Designing a minibinder against a PAS domain-containing protein

The surface that the binder covers is mostly helical, with an arginine-rich stretch, a hydrophobic patch and a neighbouring loop. It belongs to a PAS domain-containing protein from Rhodospirillales bacterium TMPK1. All structures and changes in binding described here are computed, and none has been checked by experiment.

Target, possibly one domain of the protein: MQIVRSGLHRTDSKATVAPVHEPESNGLMSRRRKRAEADIRVLLEAWHSLRADGEDVPLWSKFDPVLCFPHLVGHLFVLALEPSGSWRVRLVGSSLRGALTNGAGKLMEEIYPPHVMQIFTPRLAELATKRRPMQIRQASAYDRVLHSLGVVLPFHQGDFLVTRIASATFYLDEFHPAGPLHAMSSEVETPAHDLVE

Starting minibinder, 82 residues: MSAYEKLEERMENFSPKQKKAMEGLIEYKKEEFHEYKEDGTEEEIKKVLEKMDEDLKFVENTFSGNDSVEDFSEEELEELLE

Structure prediction before any mutation:
Amino acid sequence: MQIVRSGLHRTDSKATVAPVHEPESNGLMSRRRKRAEADIRVLLEAWHSLRADGEDVPLWSKFDPVLCFPHLVGHLFVLALEPSGSWRVRLVGSSLRGALTNGAGKLMEEIYPPHVMQIFTPRLAELATKRRPMQIRQASAYDRVLHSLGVVLPFHQGDFLVTRIASATFYLDEFHPAGPLHAMSSEVETPAHDLVE
Amino acid sequence: MSAYEKLEERMENFSPKQKKAMEGLIEYKKEEFHEYKEDGTEEEIKKVLEKMDEDLKFVENTFSGNDSVEDFSEEELEELLE
């Protein structure tokens, strides 16, 4: 699900980095945001620390989130590149399954309709080409309320190609109605990787 | 058998790092559960417990290679989270 949202509104949602609201009457959402930001920071730091000297992305086999970050497994969405060029879903975390039931083992195009795949295919290609993590903030386009935070992490398996992607998504208003994907705006940021040595 | 004893028995062959990972999952879920107990609805609380059970089974299966056929009951999950 998060990969699906990662770049859909990058240019358009830059209407401005306009402030995103939390509902002020819900302390739970404020605490969930704080926890999500901390977890994303931990994942970015881990991703960076796994990179070998001179490499843009770390080796997939060094990434063991079940052992190192077991509390995050319910938020993970993992993709593996097939020889055909399609991405196969390897993991759909429990917190994501309400939207992606029975997704594990299937190709992305088997889960998403063609119009959604038209949005995601170039985004996945960009991620694999840029070879950098992305941070995602997703807000409802109507009321600007922050809906989710996420991070997308690329990996290789022994050569240049990015062949694995792990993303983590943290819904802040899980029980608040979210609009359809096209009614969400997204901000995609990549500078966290470049700012942390 | 308490929920803790049930969990410890299922973890008998885990490495020390694997046991620490499972403990960390439970501590994280305690914090989440406490927040939902204070601010969430009954339906939200039930959902947190269901997700905890799924995450426990996934992590256990990853470490042991065995599928668990027995869930923790809602009462057992609440015991683990107290």
């Amino acid at each position: 699900m998060q990969i699906v949202r990662s770049g859909l509104h990058r240019t358009d949602s830059k209407a401005t980095v306009a402030p995103v609201h939390e509902p002020e009457s819900n302390g739970l959402m404020s605490r969930r945001r704080k926890r999500a930001e901390a977890d994303i920071r931990v994942l970015l730091e881990a991703w960076h620390s796994l990179r070998a000297d001179g490499e843009d992305v770390p080796l997939w086999s060094k990434f063991d989130p079940v052992l190192c970050f077991p509390h995050l497994v319910g938020h993970l969405f993992v993709l593996a590149l097939e020889p055909s060029g399609s991405w196969r879903v390897r993991l759909v975390g429990s917190s994501l399954r309400g939207a992606l039931t029975n997704g594990a083992g299937k190709l992305m195009e088997e889960i998403y309709p063609p119009h959604v795949m038209q949005i995601f295919t170039p985004r996945l290609a960009e991620l694999a080409t840029k070879r950098r993590p992305m941070q995602i903030r997703q807000a409802s386009a109507y009321d600007r309320v922050l809906h989710s935070l996420g991070v997308v992490l690329p990996f290789h398996q022994g050569d240049f190609l990015v062949t694995r992607i792990a993303s983590a998504t943290f819904y802040l208003d899980e029980f608040h109605p979210a609009g359809p994907l096209h009614a969400m705006s997204s901000e995609v940021e990549t500078p966290a990787h470049d700012l942390v040595e | 058998m308490s929920a803790y004893e049930k969990l410890e028995e299922r973890m008998e062959n885990f490495s020390p790092k694997q046991k620490k990972a499972m403990e960390g999952l439970i501590e994280y879920k305690k914090e989440e559960f406490h927040e939902y107990k204070e601010d969430g609805t009954e339906e939200e609380i039930k959902k947190v417990l269901e997700k905890m059970d799924e995450d426990l089974k996934f992590v256990e299966n990853t470490f042991s290679g065995n599928d668990s056929v027995e869930d923790f009951s809602e009462e057992e999950l609440e015991e683990l989270l107290e």

The binder meets the target through its second and third helices. Each candidate adds mutations to the current lead, initially the starting design, and is compared with it.

Candidate 1. Should we expect E44I with T62W to leave binding intact, or change it? Prediction: change it, much for the worse. Position 44 lets go of target F175, while the tryptophan reaches beyond target V66 to W60, P65, V78 and L91. The binder shifts, losing salt bridges to target R31 and R35. The added bulk may be what displaces it.

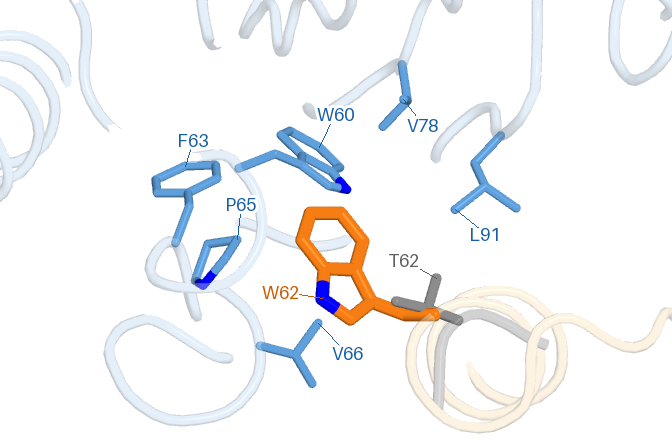
T62W (old side chain gray, new orange) near target W60, V66 and L91 (blue), with the old binder laid onto the new pose. Each close-up shows one of several predicted models, with close polar atoms joined by dashes; the description keeps to bonds found in a majority of the models.

Candidate 2. Does the variant with A21Q, Y36W and K51R lose affinity? Prediction: yes, affinity is lost. The glutamine adds a hydrogen bond to the backbone of target L67. However, position 36 loses its hydrogen bond to target R32, and positions 51 and 39 lose salt bridges to target E174 and R31. No single mutation can be blamed.

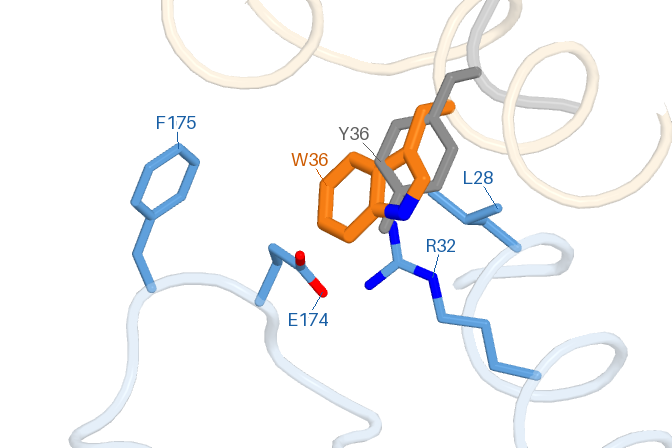
Y36W near target L28, R32, E174 and F175.

Candidate 3. What verdict would you give K17E with D39E? Prediction: favourable; binding goes up. Position 17 only grazes target L67, before and after. The longer acid at 39 keeps the salt bridge to target R31 and also reaches target L28, hydrogen bonding to its backbone. That reach plausibly helps, though the mutations are not tested separately. This becomes the current lead.

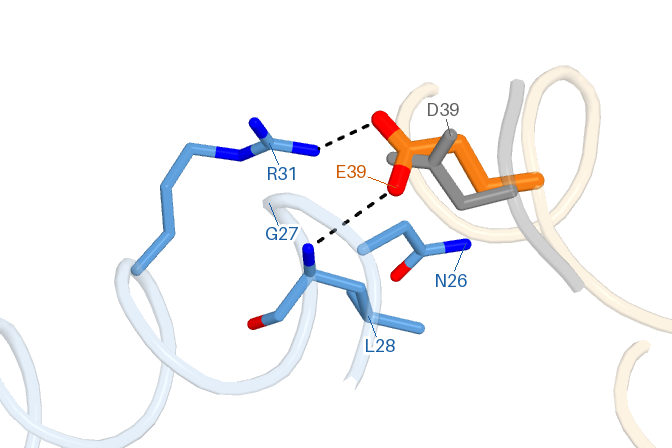
D39E near target G27, L28 and R31.

Candidate 4. Is the variant with K51N, L77I and E82Q likely to gain or lose affinity? Prediction: likely to gain. In helix 3, position 51 trades its contact with target S95 and salt bridge to E174 for a contact with S94. Positions 77 and 82 stay off the interface. The contacts do not readily explain the gain, but all three mutations carry forward.

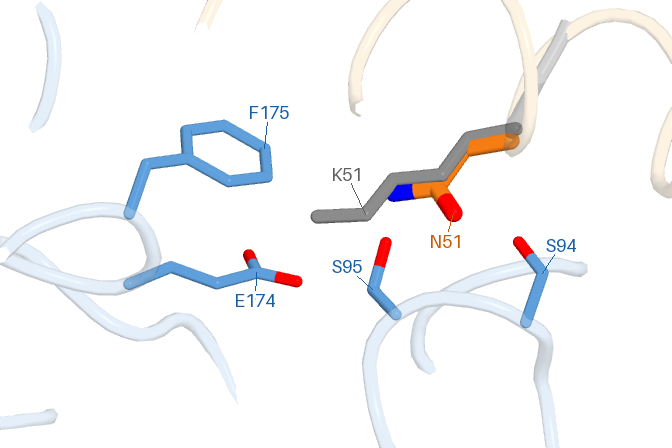
K51N near target S94, S95 and E174.

Candidate 5. Are Q18N, Y36F and E44D bad news for binding? Prediction: yes, bad news. Position 18 still just brushes target L67. Phenylalanine at 36 touches target F175 in place of L28 and has no hydroxyl to bond with R32. The shorter acid at 44 no longer reaches target F175. Either change could contribute.

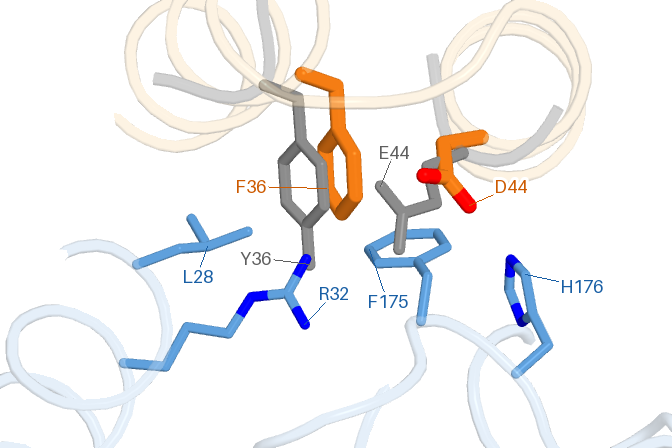
Y36F and E44D near target L28, R32 and F175.

Candidate 6. Will E35D with E44Q leave binding intact, or change it? Prediction: leave it about intact. Aspartate at 35 keeps the salt bridges to target R31 and R35, and position 44 moves from target F175 to E174. With no clear gain, the current lead stays.

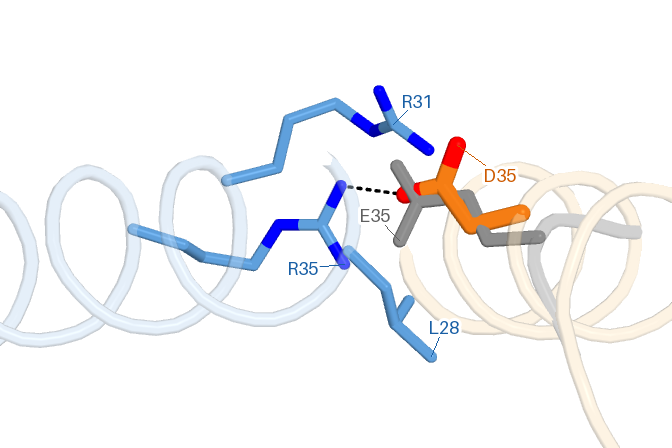
E35D near target L28, R31 and R35.

Candidate 7. Does the variant with E35I and E44Q lose affinity? Prediction: yes, a great deal. It differs from the previous candidate only at 35, so the drop points to isoleucine. This side chain touches target R31 but forms neither salt bridge, and a new bridge from binder E31 to target R35 apparently cannot compensate.

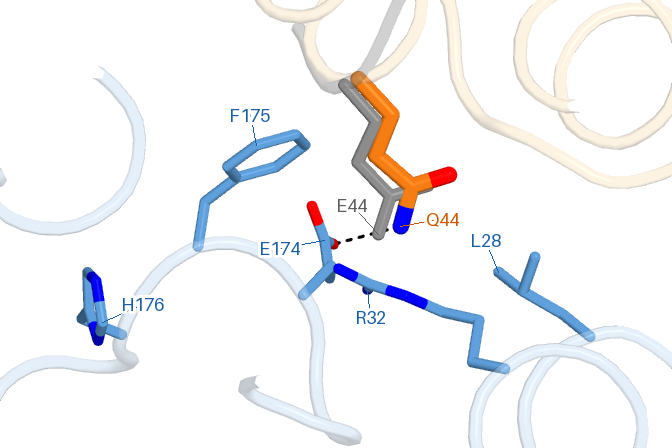
E44Q near target R32, E174 and F175.

Candidate 8. How would you judge E39Q with N51L? Prediction: unfavourable; binding goes down. Leucine touches target S94 as asparagine did. Neutral glutamine at 39 gives up the salt bridge to target R31 and scarcely meets R31 or L28, making the missing charge the likelier cause.

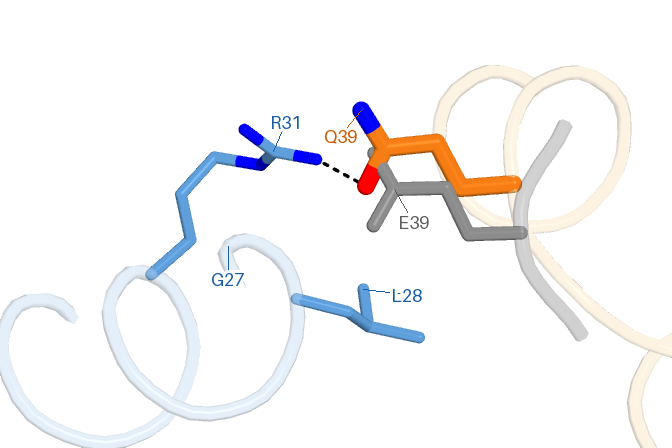
E39Q near target G27, L28 and R31.

Candidate 9. Should L25I, Y28Q and Y36K together gain or lose affinity? Prediction: likely to lose heavily. No reliable bound arrangement emerges, so the new contacts are unknown. In the current lead, binder L25 rests on target P70, and binder Y28 lies against target R35 and H71 while hydrogen bonding to target D39. Losing that ring, or bringing lysine near target R32, could be costly.

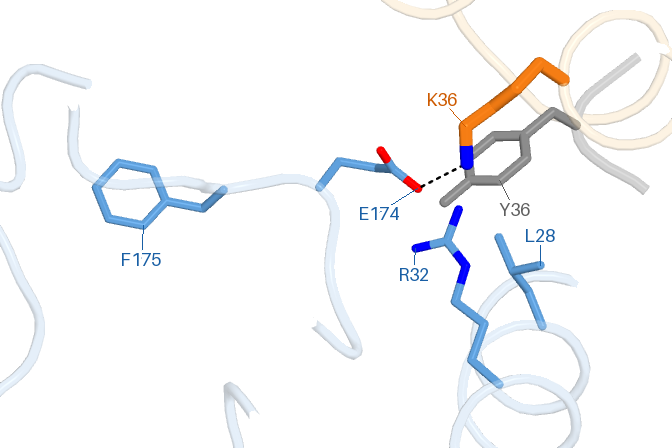
Y36K near target L28, R32 and F175.

Candidate 10. Do E35F, Y36H and T62Y spell trouble for binding? Prediction: no, they are neither good nor bad. Phenylalanine loses both salt bridges at 35 but lies against target L28 and R31, while binder E31 pairs with target R35. Histidine keeps the hydrogen bond to target R32, and tyrosine adds one to target D64. Gains may offset losses, and the current lead stays.

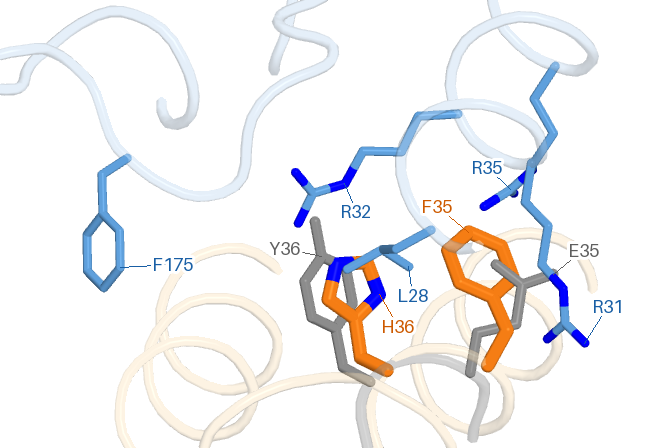
E35F and Y36H near target L28, R31, R32 and R35.

Candidate 11. Would you expect E32I, F33Y and Y36L to leave binding intact, or change it? Prediction: change it, for the better. Position 32, previously without a lasting contact, now lies against target R35, while 33 stays off the interface. Leucine at 36 keeps target L28 but releases R32, so that hydrogen bond is dispensable here. Hydrophobic contact with leucine and an arginine's carbon chain may explain the gain. All three mutations join the current lead.

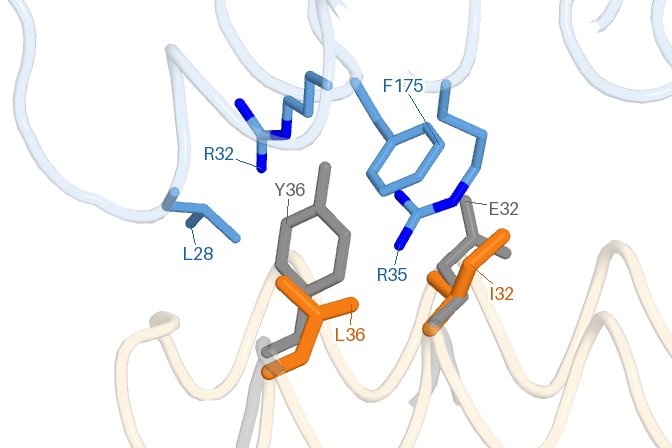
Y36L and E32I near target L28, R32 and R35.

Candidate 12. On this new background, does E35D with E44Q lose affinity? Prediction: yes, it does. Aspartate again keeps both salt bridges. But binder E44 now pairs with target R32 besides touching E174 and F175, and glutamine retains only the E174 contact. That probably explains why a previously harmless pair becomes costly.

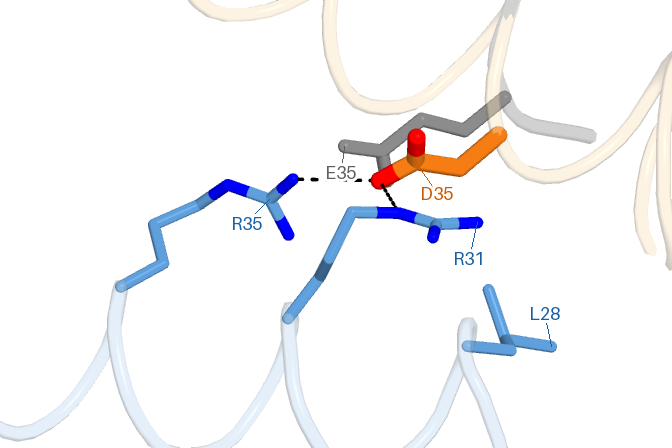
E35D near target L28, R31 and R35.

Candidate 13. What is your verdict on L25Y, E35R and F58L? Prediction: strongly unfavourable; binding falls sharply. Arginine at 35 replaces two salt bridges with a positive charge close to target R31, which should repel it. Leucine at 58 loses target V66. Tyrosine at 25 reaches beyond target P70 to V73, but binder Y28 loses its hydrogen bond to target D39.

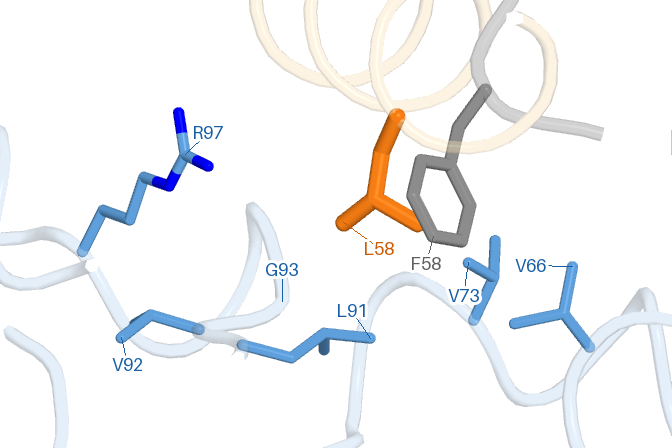
F58L near target V66, V73 and L91.

Candidate 14. Are E42P, D53S and D71A likely to raise or lower affinity? Prediction: likely neither; affinity probably holds. None of these positions keeps in contact with the target before or after, which fits the flat result. The mutations are not kept.

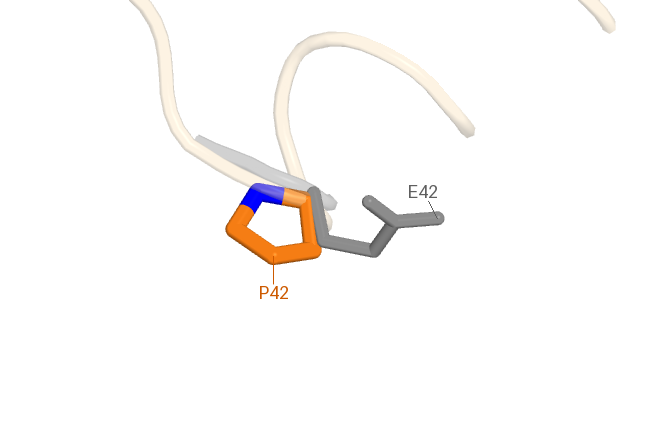
E42P, with no target residue close enough to be drawn.

Candidate 15. Is the combination of L25K, E44H and E54K bad news? Prediction: yes, very bad news. The complex cannot be placed with confidence. The mutations remove the acids that pair with target R32 and R97, and put a charge where leucine meets target P70. Added positive charge probably suits this arginine-rich surface poorly.

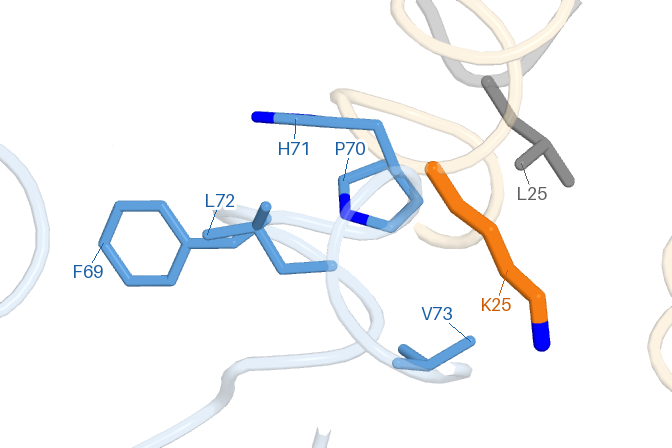
L25K near target P70, H71 and V73, with the variant laid onto the earlier design's pose.

Candidate 16. Should A21L with F58W leave binding intact, or change it? Prediction: change it, greatly for the worse. Both larger side chains keep their target partners: L67 and P70 for position 21, and V66, V73 and L91 for 58. Binder L25, however, slides from target P70 to H71. Crowding is a possible cause, though the contacts do not establish it.

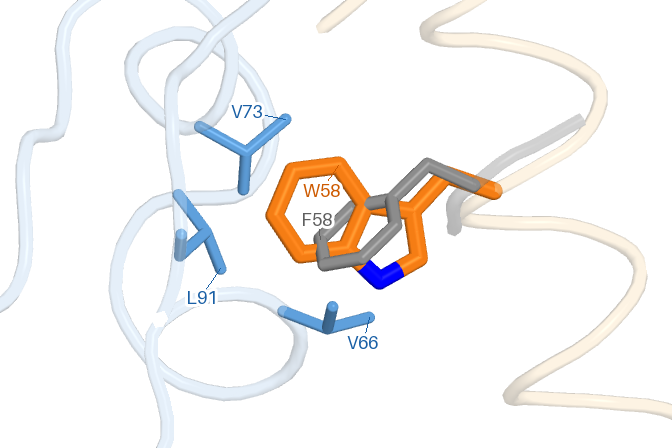
F58W near target V66, V73 and L91.

Candidate 17. Does the variant with E35D, D53S and F63L lose affinity? Prediction: no, affinity is preserved. Aspartate retains both salt bridges, and position 53 stays clear of the target. Leucine at 63 keeps target V66 but loses L67, while binder V59 picks up target P70. The current lead stays, and the result further implicates E44Q in candidate 12.

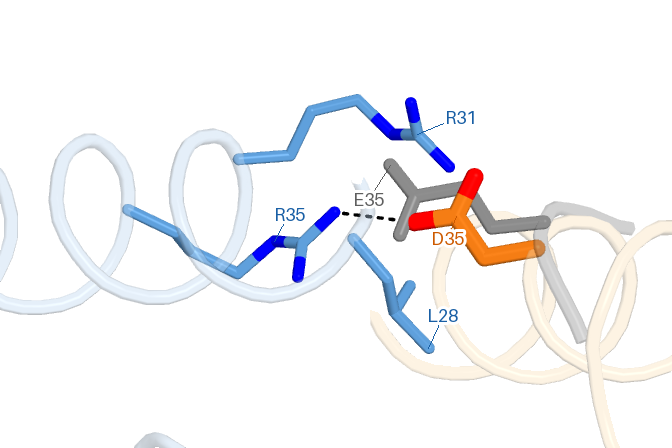
E35D near target L28, R31 and R35.

Candidate 18. How would you rate E35Y, E39Y and E44N? Prediction: highly unfavourable; binding drops steeply. No trustworthy model of the complex results. The three glutamates being replaced form salt bridges with target R31, R32 and R35, and removing them together probably leaves that stretch poorly anchored.

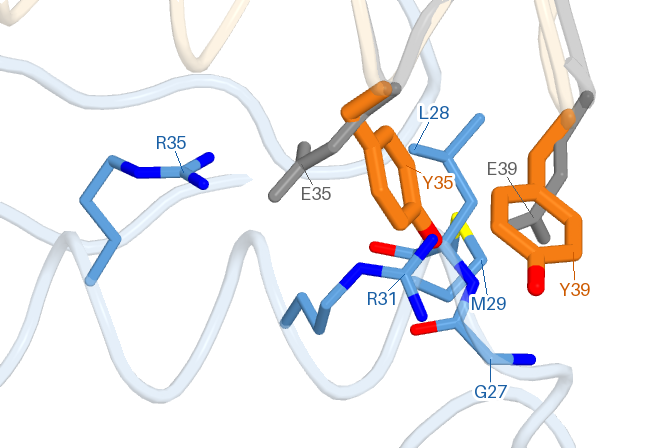
E35Y and E39Y near target L28, R31 and R35, with the variant laid onto the earlier design's pose.

The best design is candidate 11, which carries K17E, E32I, F33Y, Y36L, D39E, K51N, L77I and E82Q. Its interface is modelled with confidence, and it is predicted to bind far better than the starting design.

Final sequence: MSAYEKLEERMENFSPEQKKAMEGLIEYKKEIYHELKEEGTEEEIKKVLENMDEDLKFVENTFSGNDSVEDFSEEEIEELLQ

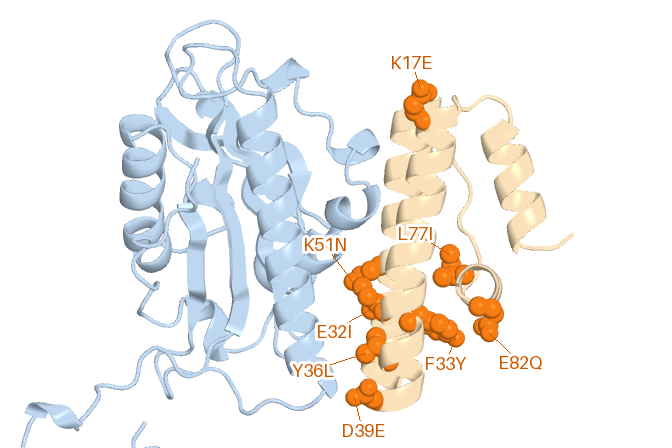
The whole final complex, with the target pale blue, the binder pale orange and side chains that differ from the start as orange spheres.

The predictions favour acids facing the target's arginines: binder E35 for R31 and R35, E39 for R31, E44 for R32 and E54 for R97. Aspartate is tolerated at 35, as is phenylalanine in one combination. Among these charges, the best design lays binder I32 and L36 against target R35 and L28, and keeps Y28 hydrogen bonded to target D39.

On the hydrophobic patch formed by target V66, L67, P70, V73 and L91, they favour the starting side chains: binder A21, L25, F58, V59, T62 and F63, with some latitude at 62 and 63. Polar binder N51 and D55 meet target S94.

Since mutations come in groups, most warnings are inferences. The predictions argue against positive charge beside the target's arginines, isoleucine at binder position 35, removing the acids at 39 and 44, and enlarging 58 or 62 to tryptophan.